# Fitting an antibody Fv to a basic loop and an aromatic helix of a DUF3820 protein

The site on this bacterial DUF3820 family protein posed a mixed chemical problem. A loop bearing lysine, arginine and exposed backbone groups lay beside a helical patch of proline and aromatic rings, so a binder had to meet polar and nonpolar surfaces side by side. All structures and binding outcomes here were computed, not measured.

Target sequence: MNPELIRDAINQVMPFGKYAGRRLFHLPEPYLVWFYQQGFPAGKLGEQLALMYEIKLNGLERVVAPLLDAD

Starting Fv: VH: EVQLVQSGAEVKKPGSSVKVSCKASGGSISDGDFSWVRQAPGQGLEWMGGIDSLDGEINYAQKFQGRVTITADESTSTAYMELSSLRSEDTAVYYCARGSNNPFDADLASWGQGTLVTVSS VL: NFMLTQPHSVSESPGKTVTISCTRSSGSIRRNGIYWYQQRPGSAPTTVIYRNTNRPSGVPDRFSGSIDSSSNSASLTISGLKTEDEADYYCQSYDSSLDAIVFGGGTKLTVL

A model of the two together, with the target as the first chain:
């Protein structure tokens, strides 16, 4: 698993929806589950949401949290 | 389908407080975002505040910050809105509303019947 | 933060088509979903369009919603107008920067 892909995903800012403006790391798990059930968006954002979903599914938030950018 | 039943109409004096209740049946108050919306006579809908169902945060409209308190009691499936320092301009119908049970939506899918609060001297 | 602007009133004859606009003042209209509510006198609002274009079960297909990115607006279109459509209509969205629901000012539809 490429650390730069993880860093990019967790720091990506959600561009739309109720949680627009939040980093993907901070999206509520039920919101990511909804995307998993309905399908992730096409393209890079969809891949990043899917990665964040897997991080939460496997309980890896503490492991990846050091990669979060400062404010 | 959730049904929301609100407490009855109230007549209040300026400077006092009012607490309106909203009881959910046929579903939980936490299954969707929960909001309080008011409507003064002849006026539009005005969002006062609400509870995010996914993270539990309570947020208030800037206009009401410091005067409104929103709470919920899961054990009774009842939400409350308390508005303090009442003025005549607070005369309105107060609605509770719950969003759909869809995490993506930020909507008001089910509404209570409304509670008229009249503030007069 | 942003506002949603609606015309104060619109009117049209039975059987005709009316369009009610909802313009977002800043940020893209596509950033957050648009919801439309019908409110009859003395009643709570009810949903007629959710998530820009979708109709809830029981809402006639003569109600439709649309988004126009170039004007940064949403529209509610009611074709085949009936006298029962006479009501106030509100658009609604969500402001993620304030974690707040935003309503348009409302539009009174008169069916003459």
């Amino acid at each position: 698993m490429n650390p730069e892909l993880i860093r990019d995903a967790i720091n990506q800012v959600m561009p739309f929806g109720k949680y627009a403006g939040r980093r993907l790391f901070h999206l509520p798990e039920p919101y990511l589950v909804w995307f998993y059930q309905q399908g992730f968006p096409a393209g890079k954002l969809g891949e990043q949401l899917a990665l964040m979903y897997e991080i939460k599914l496997n309980g890896l938030e503490r492991v990846v949290a050091p990669l979060l950018d400062a404010d | 389908e959730v049904q929301l039943v609100q407490s009855g109409a109230e007549v209040k004096k300026p400077g006092s407080s009012v607490k309106v209740s909203c009881k959910a049946s046929g579903g939980s108050i936490s299954d969707g975002d929960f909001s309080w919306v008011r409507q003064a006579p002849g006026q539009g809908l005005e969002w006062m505040g609400g509870i995010d169902s996914l993270d539990g945060e309570i947020n208030y409209a800037q206009k009401f910050q410091g005067r409104v308190t929103i709470t919920a009691d899961e054990s009774t499936s009842t939400a409350y809105m308390e508005l303090s320092s009442l003025r005549s301009e607070d005369t309105a119908v107060y609605y509770c509303a719950r969003g759909s049970n869809n995490p993506f939506d930020a909507d008001l899918a089910s509404w209570g019947q409304g509670t008229l609060v009249t503030v007069s001297s | 933060n942003f506002m949603l602007t609606q015309p104060h009133s619109v009117s049209e004859s039975p059987g005709k088509t009316v369009t009610i606009s909802c313009t977002r003042s800043s940020g893209s209209i596509r950033r957050n979903g648009i919801y439309w509510y019908q409110q009859r006198p003395g009643s709570a609002p009810t949903t007629v369009i959710y998530r820009n274009t979708n109709r809830p079960s029981g809402v006639p297909d003569r109600f439709s919603g649309s988004i126009d990115s170039s004007s940064n607006s949403a529209s509610l279109t009611i074709s085949g107008l009936k006298t029962e459509d006479e009501a106030d209509y509100y658009c609604q969205s969500y402001d993620s920067s304030l974690d707040a629901i935003v309503f348009g000012g409302g539009t009174k539809l008169t069916v003459l």

Residues are numbered sequentially along each chain, not by an antibody scheme. Initially, heavy-chain D33 and D52 formed salt bridges with target K18, and heavy-chain L54, P103 and F104 covered the helical patch. Light-chain R31, N32 and S96 hydrogen-bonded to the backbone of the target loop.

## Step 1: heavy-chain D55E

The predicted effect of heavy-chain D55E on binding was favorable. This CDR-H2 residue kept its salt bridge with target R22 and now also rested against target P28. The extra methylene probably let it reach the proline without giving up the charge pair. The swap was carried forward.

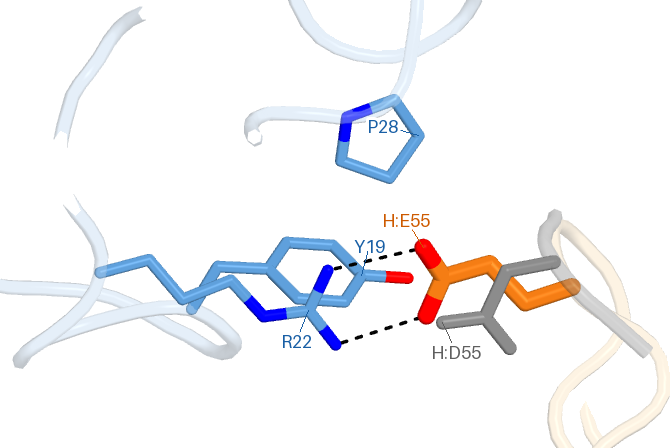
Heavy-chain D55E, with the old side chain in gray, the new one in orange, and target Y19, R22 and P28 in blue. The close-ups each come from a single predicted structure, whose polar contacts are dashed; the text goes by what most predictions agree on, which may be fewer bonds.

## Step 2: heavy-chain E55Y/N102I/F104L, light-chain N32Q

With heavy-chain E55Y/N102I/F104L and light-chain N32Q swapped in, the Fv ended up a weaker predicted binder than the best design so far. Heavy-chain Y55 replaced the salt bridge to target R22 with packing and hydrogen bonds, while heavy-chain L104 moved from target Y31 and F35 toward F16. The lost charge pair may have mattered, but no swap was isolated. None was kept.

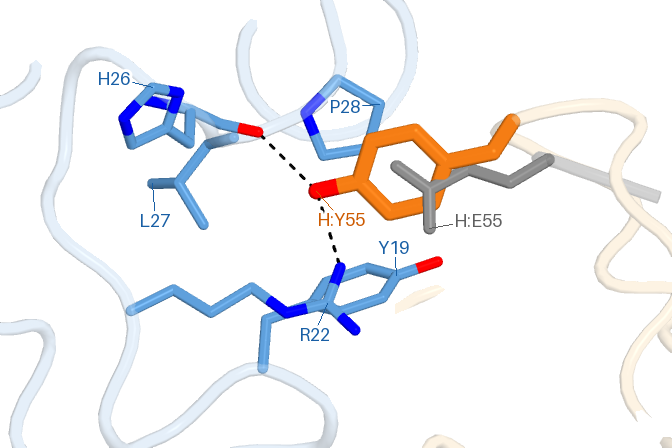
Heavy-chain E55Y beside target Y19, R22, H26 and P28.

## Step 3: heavy-chain F34L/F104Y, light-chain R30G/D99S

Heavy-chain F34L/F104Y with light-chain R30G/D99S seemed to enhance predicted affinity, and all four were retained. In CDR-H3, Y104 stayed on target W34 but traded Y31 and F35 for F16, G17 and a backbone hydrogen bond with K18. Light-chain S99 gained a hydrogen bond to target R22, and light-chain N32 bonded more extensively to the loop backbone. The other two swapped positions made no lasting target contact. Closer engagement of the loop may explain the gain, though no single swap can be credited.

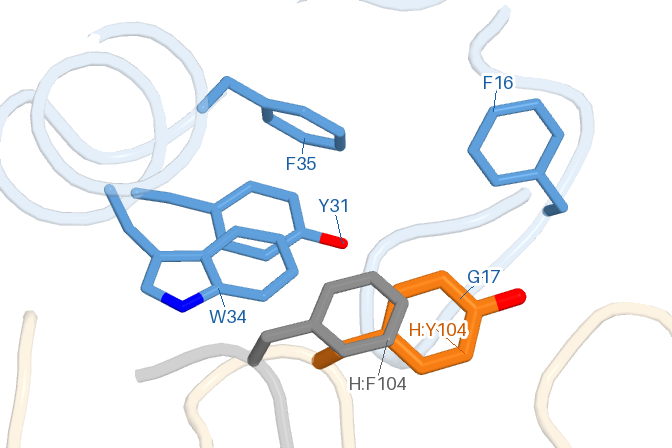
Heavy-chain F104Y among target F16, G17, Y31, W34 and F35.

## Step 4: heavy-chain Y104I/D105E, light-chain N32L/Y94E

The computed effect of heavy-chain Y104I/D105E with light-chain N32L/Y94E was strongly detrimental. Heavy-chain I104 held only target W34, and light-chain L32, lacking an amide side chain, lost the hydrogen bonds to the backbone of target G17, K18 and A20. Both changes plausibly loosened the hold on the loop. The set was discarded.

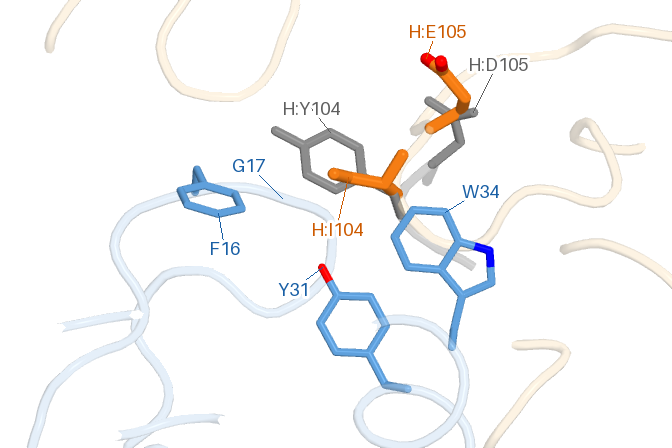
Heavy-chain Y104I/D105E with target F16, G17, Y31 and W34.

## Step 5: heavy-chain N102W/P103S/Y104S, light-chain S96W

Swapping in heavy-chain N102W/P103S/Y104S and light-chain S96W gave a much weaker modelled binder, which was dropped. Heavy-chain P103 had lain against target Y31 and W34, whereas serine only grazed W34. Heavy-chain S104 gave up target F16 and G17. Light-chain W96 spread across target Y19 through R22, apparently without making up for the rings removed from CDR-H3.

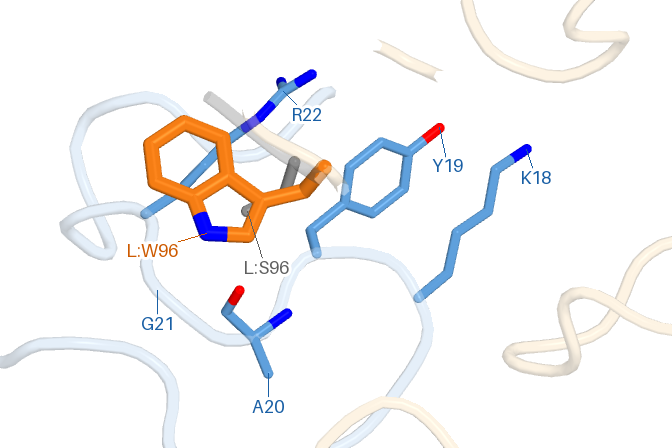
Light-chain S96W along target K18 through R22.

## Step 6: heavy-chain L54I

Heavy-chain L54I seemed to diminish predicted affinity sharply. Leucine had touched target Y19, P30 and Y31, but isoleucine reached only P28 and P30. Light-chain S96 and S99 also lost their hydrogen bonds to target R22. Because the two side chains are isomers, shape was the likely cause: branching nearer the backbone appeared to fit the tyrosines poorly. Leucine stayed.

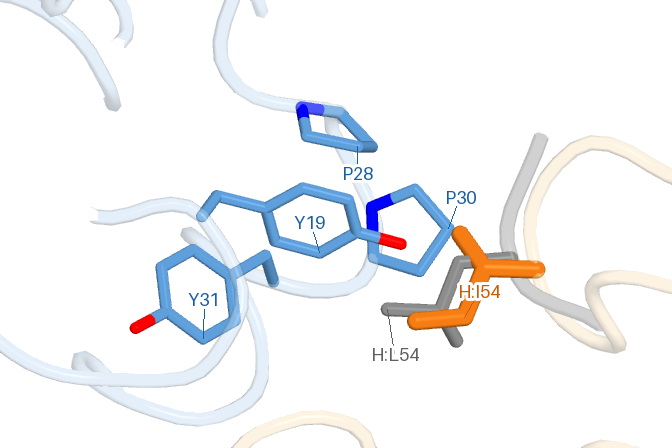
Heavy-chain L54I with target Y19, P28, P30 and Y31.

## Step 7: heavy-chain L54F/N102D/Y104D

The effect of heavy-chain L54F/N102D/Y104D on modelled binding was severely detrimental. Heavy-chain F54 preserved leucine's contacts, and D102 stood clear of the target. Heavy-chain D104 hydrogen-bonded to target Y31 but no longer covered F16, G17 or W34. A carboxylate probably suited that aromatic surface badly, although a cost from the bulkier F54 could not be excluded. The swaps were not kept.

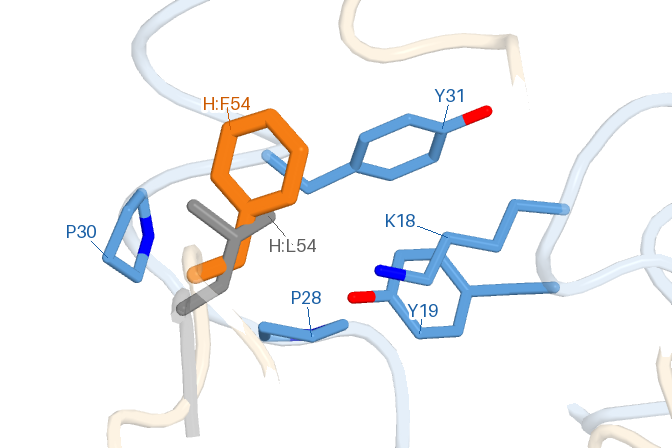
Heavy-chain L54F near target Y19, P28, P30 and Y31.

## Step 8: heavy-chain D52Q/L54T/E55R

With heavy-chain D52Q/L54T/E55R in place, the Fv became a far weaker predicted binder and was set aside. CDR-H2 lost its salt bridges to target K18 and R22, and its new arginine may have been repelled by the latter. Heavy-chain T54, beta-branched like isoleucine, likewise lost target Y19 and Y31. These costs could not be separated.

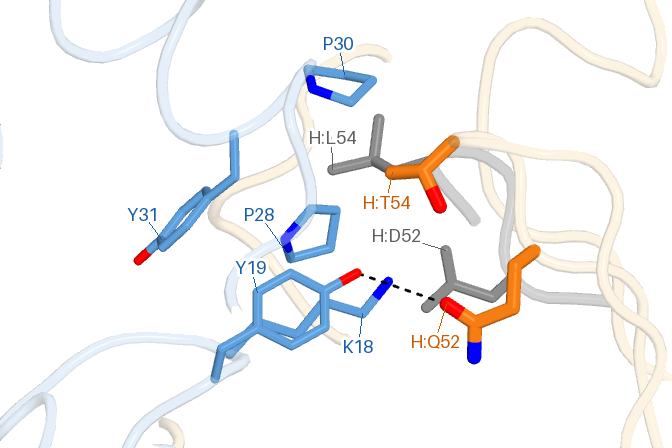
Heavy-chain D52Q/L54T with target K18, Y19, P28, P30 and Y31.

## Step 9: heavy-chain N102V/Y104H/A106D, light-chain N32T

Heavy-chain N102V/Y104H/A106D with light-chain N32T appeared to diminish computed affinity. Heavy-chain H104 preserved tyrosine's contacts, and V102 settled against target W34. However, heavy-chain D106 largely withdrew from target K18, and the shorter light-chain T32 lost asparagine's hydrogen bonds to the loop backbone. Those losses may have outweighed the added packing, and the best design so far stood.

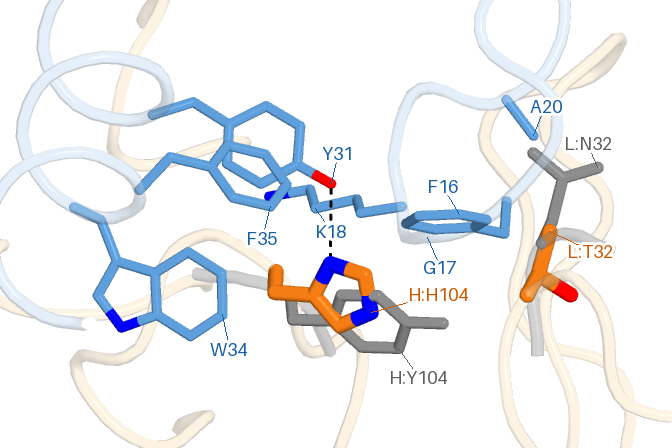
Heavy-chain Y104H and light-chain N32T with target F16, G17, K18, A20, Y31 and W34.

## Step 10: heavy-chain L54Y/Y104R/A106E, light-chain S96L

The predicted effect of heavy-chain L54Y/Y104R/A106E with light-chain S96L was highly unfavorable. Heavy-chain Y54 retained leucine's partners, but R104 left target F16, G17 and W34 and merely brushed Q38 and P41. Light-chain L96 lost hydrogen bonds to target A20 and R22. A charge at heavy-chain position 104 was again a plausible but unisolated cause. Nothing was carried forward.

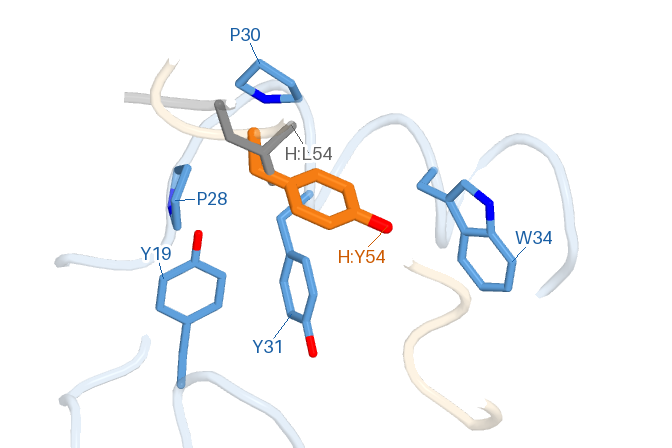
Heavy-chain L54Y beside target Y19, P28, P30, Y31 and W34.

## Step 11: heavy-chain E57T/Y104F, light-chain I101A

Swapping in heavy-chain E57T/Y104F and light-chain I101A produced a stronger predicted binder, which became the best design so far. Heavy-chain F104 kept tyrosine's contacts, suggesting that the hydroxyl was dispensable, and heavy-chain D52 gained packing against target Y19. The other two swapped positions had no stable target contact, so the contacts did not clearly explain the gain.

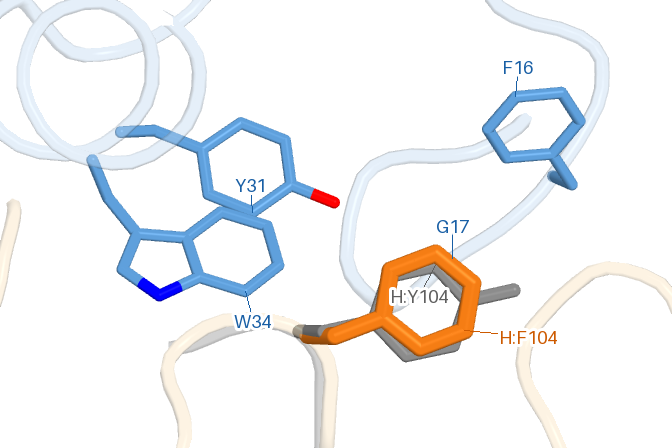
Heavy-chain Y104F with target F16, G17, Y31 and W34.

## Step 12: heavy-chain E55L/P103E, light-chain Y94R/S99K

Heavy-chain E55L/P103E with light-chain Y94R/S99K seemed to reduce expected affinity greatly, and the set was rejected. The Fv could not be placed reliably on the target, leaving its new contacts unknown. Judging from the earlier structure, the swaps removed a salt bridge to target R22, put an acid against target Y31 and W34, and brought positive charges toward the basic loop.

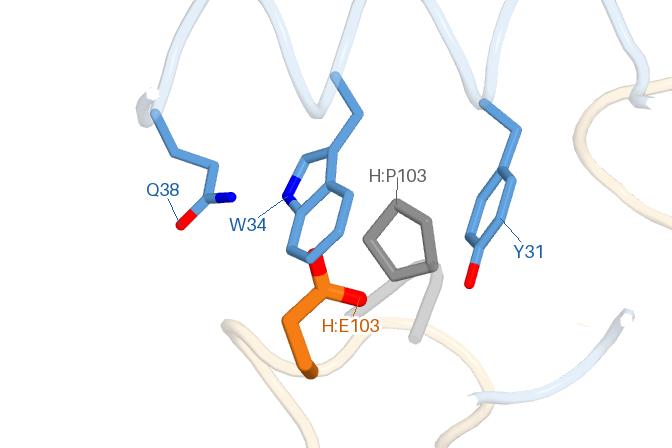
Heavy-chain P103E, laid onto the earlier design's pose, with target Y31, W34 and Q38.

## Step 13: heavy-chain D52M

The effect of heavy-chain D52M on predicted binding was roughly neutral. Methionine gave up both the salt bridge to target K18 and the hydrogen bond to Y19. Heavy-chain D33 still paired with that lysine, and heavy-chain E55 gained contact with the tyrosine, perhaps making the aspartate redundant. The swap was not adopted.

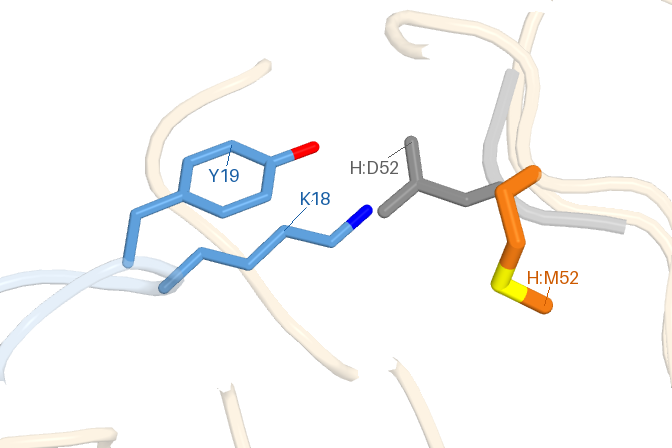
Heavy-chain D52M beside target K18 and Y19.

## Step 14: light-chain S96Q

With light-chain S96Q swapped in, the Fv was predicted to bind much like the best design so far. This CDR-L3 glutamine lay against target R22 and hydrogen-bonded to it, but serine's bond to the target A20 backbone disappeared, as did the bond from light-chain S99 to target R22. Gains and losses apparently balanced, and serine remained.

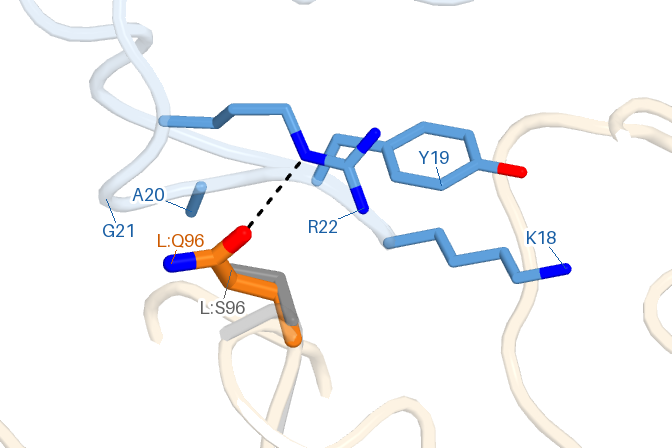
Light-chain S96Q along target K18 through R22.

## Step 15: heavy-chain D52S/P103T, light-chain N32S/S99L

Heavy-chain D52S/P103T with light-chain N32S/S99L seemed to diminish modelled affinity severely. Light-chain S32 lost the hydrogen bonds to the backbone of target K18 and A20, light-chain L99 lost the bond to target R22, and heavy-chain T103 lost target Y31. Since removing heavy-chain D52 had been tolerated with methionine, these losses probably mattered more than its missing salt bridge. The swaps were discarded.

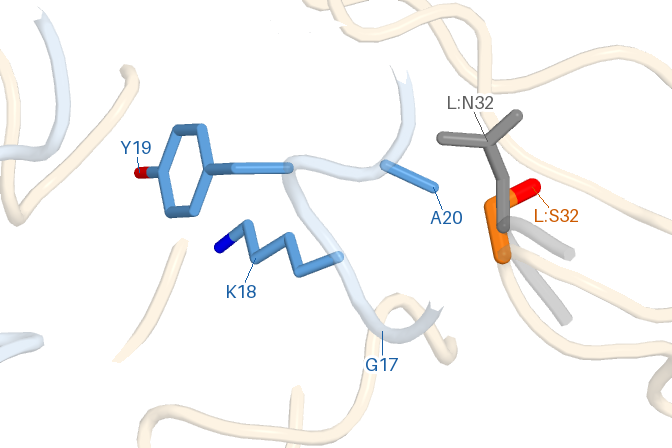
Light-chain N32S with target G17, K18, Y19 and A20.

## The resulting design

The best design overall came from step 11 and was predicted to bind far better than the start, with a confidently modelled interface. It carried heavy-chain F34L/D55E/E57T and light-chain R30G/D99S/I101A. Heavy-chain position 104 had returned to phenylalanine, now lying against the target loop.

Final Fv: VH: EVQLVQSGAEVKKPGSSVKVSCKASGGSISDGDLSWVRQAPGQGLEWMGGIDSLEGTINYAQKFQGRVTITADESTSTAYMELSSLRSEDTAVYYCARGSNNPFDADLASWGQGTLVTVSS VL: NFMLTQPHSVSESPGKTVTISCTRSSGSIGRNGIYWYQQRPGSAPTTVIYRNTNRPSGVPDRFSGSIDSSSNSASLTISGLKTEDEADYYCQSYDSSLSAAVFGGGTKLTVL

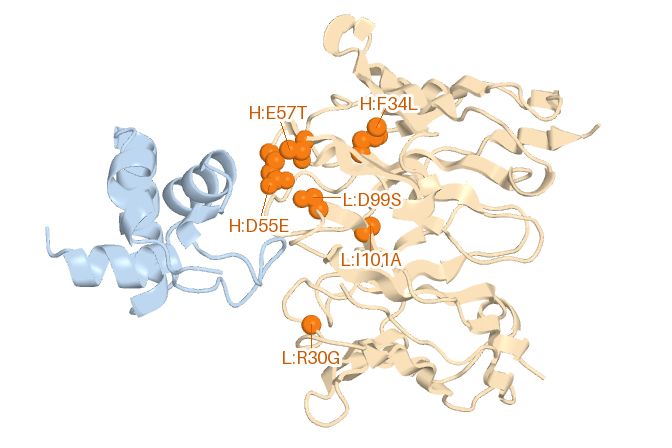
The whole final complex, with the target in pale blue, the binder in pale orange, and side chains that differ from the start as orange spheres.

## What this target wants from a binder

The predictions favored nonpolar side chains spanning helix and loop: leucine at heavy-chain 54 against target Y19 and Y31, proline at heavy-chain 103 against target Y31 and W34, and phenylalanine or tyrosine at heavy-chain 104 against target F16, G17 and W34. Around these, they favored glutamate at heavy-chain 55 for target R22, asparagine at light-chain 32 for the loop backbone, and polar side chains at light-chain 96 and 99. Heavy-chain D33 paired with target K18 but was never varied, while the second acid, heavy-chain D52, appeared replaceable.

The predictions disfavored beta-branching at heavy-chain 54. Less certainly, because the swaps came in groups, they disfavored small or charged residues at heavy-chain 103 and 104, removal of the acid at heavy-chain 55, and replacement of light-chain N32.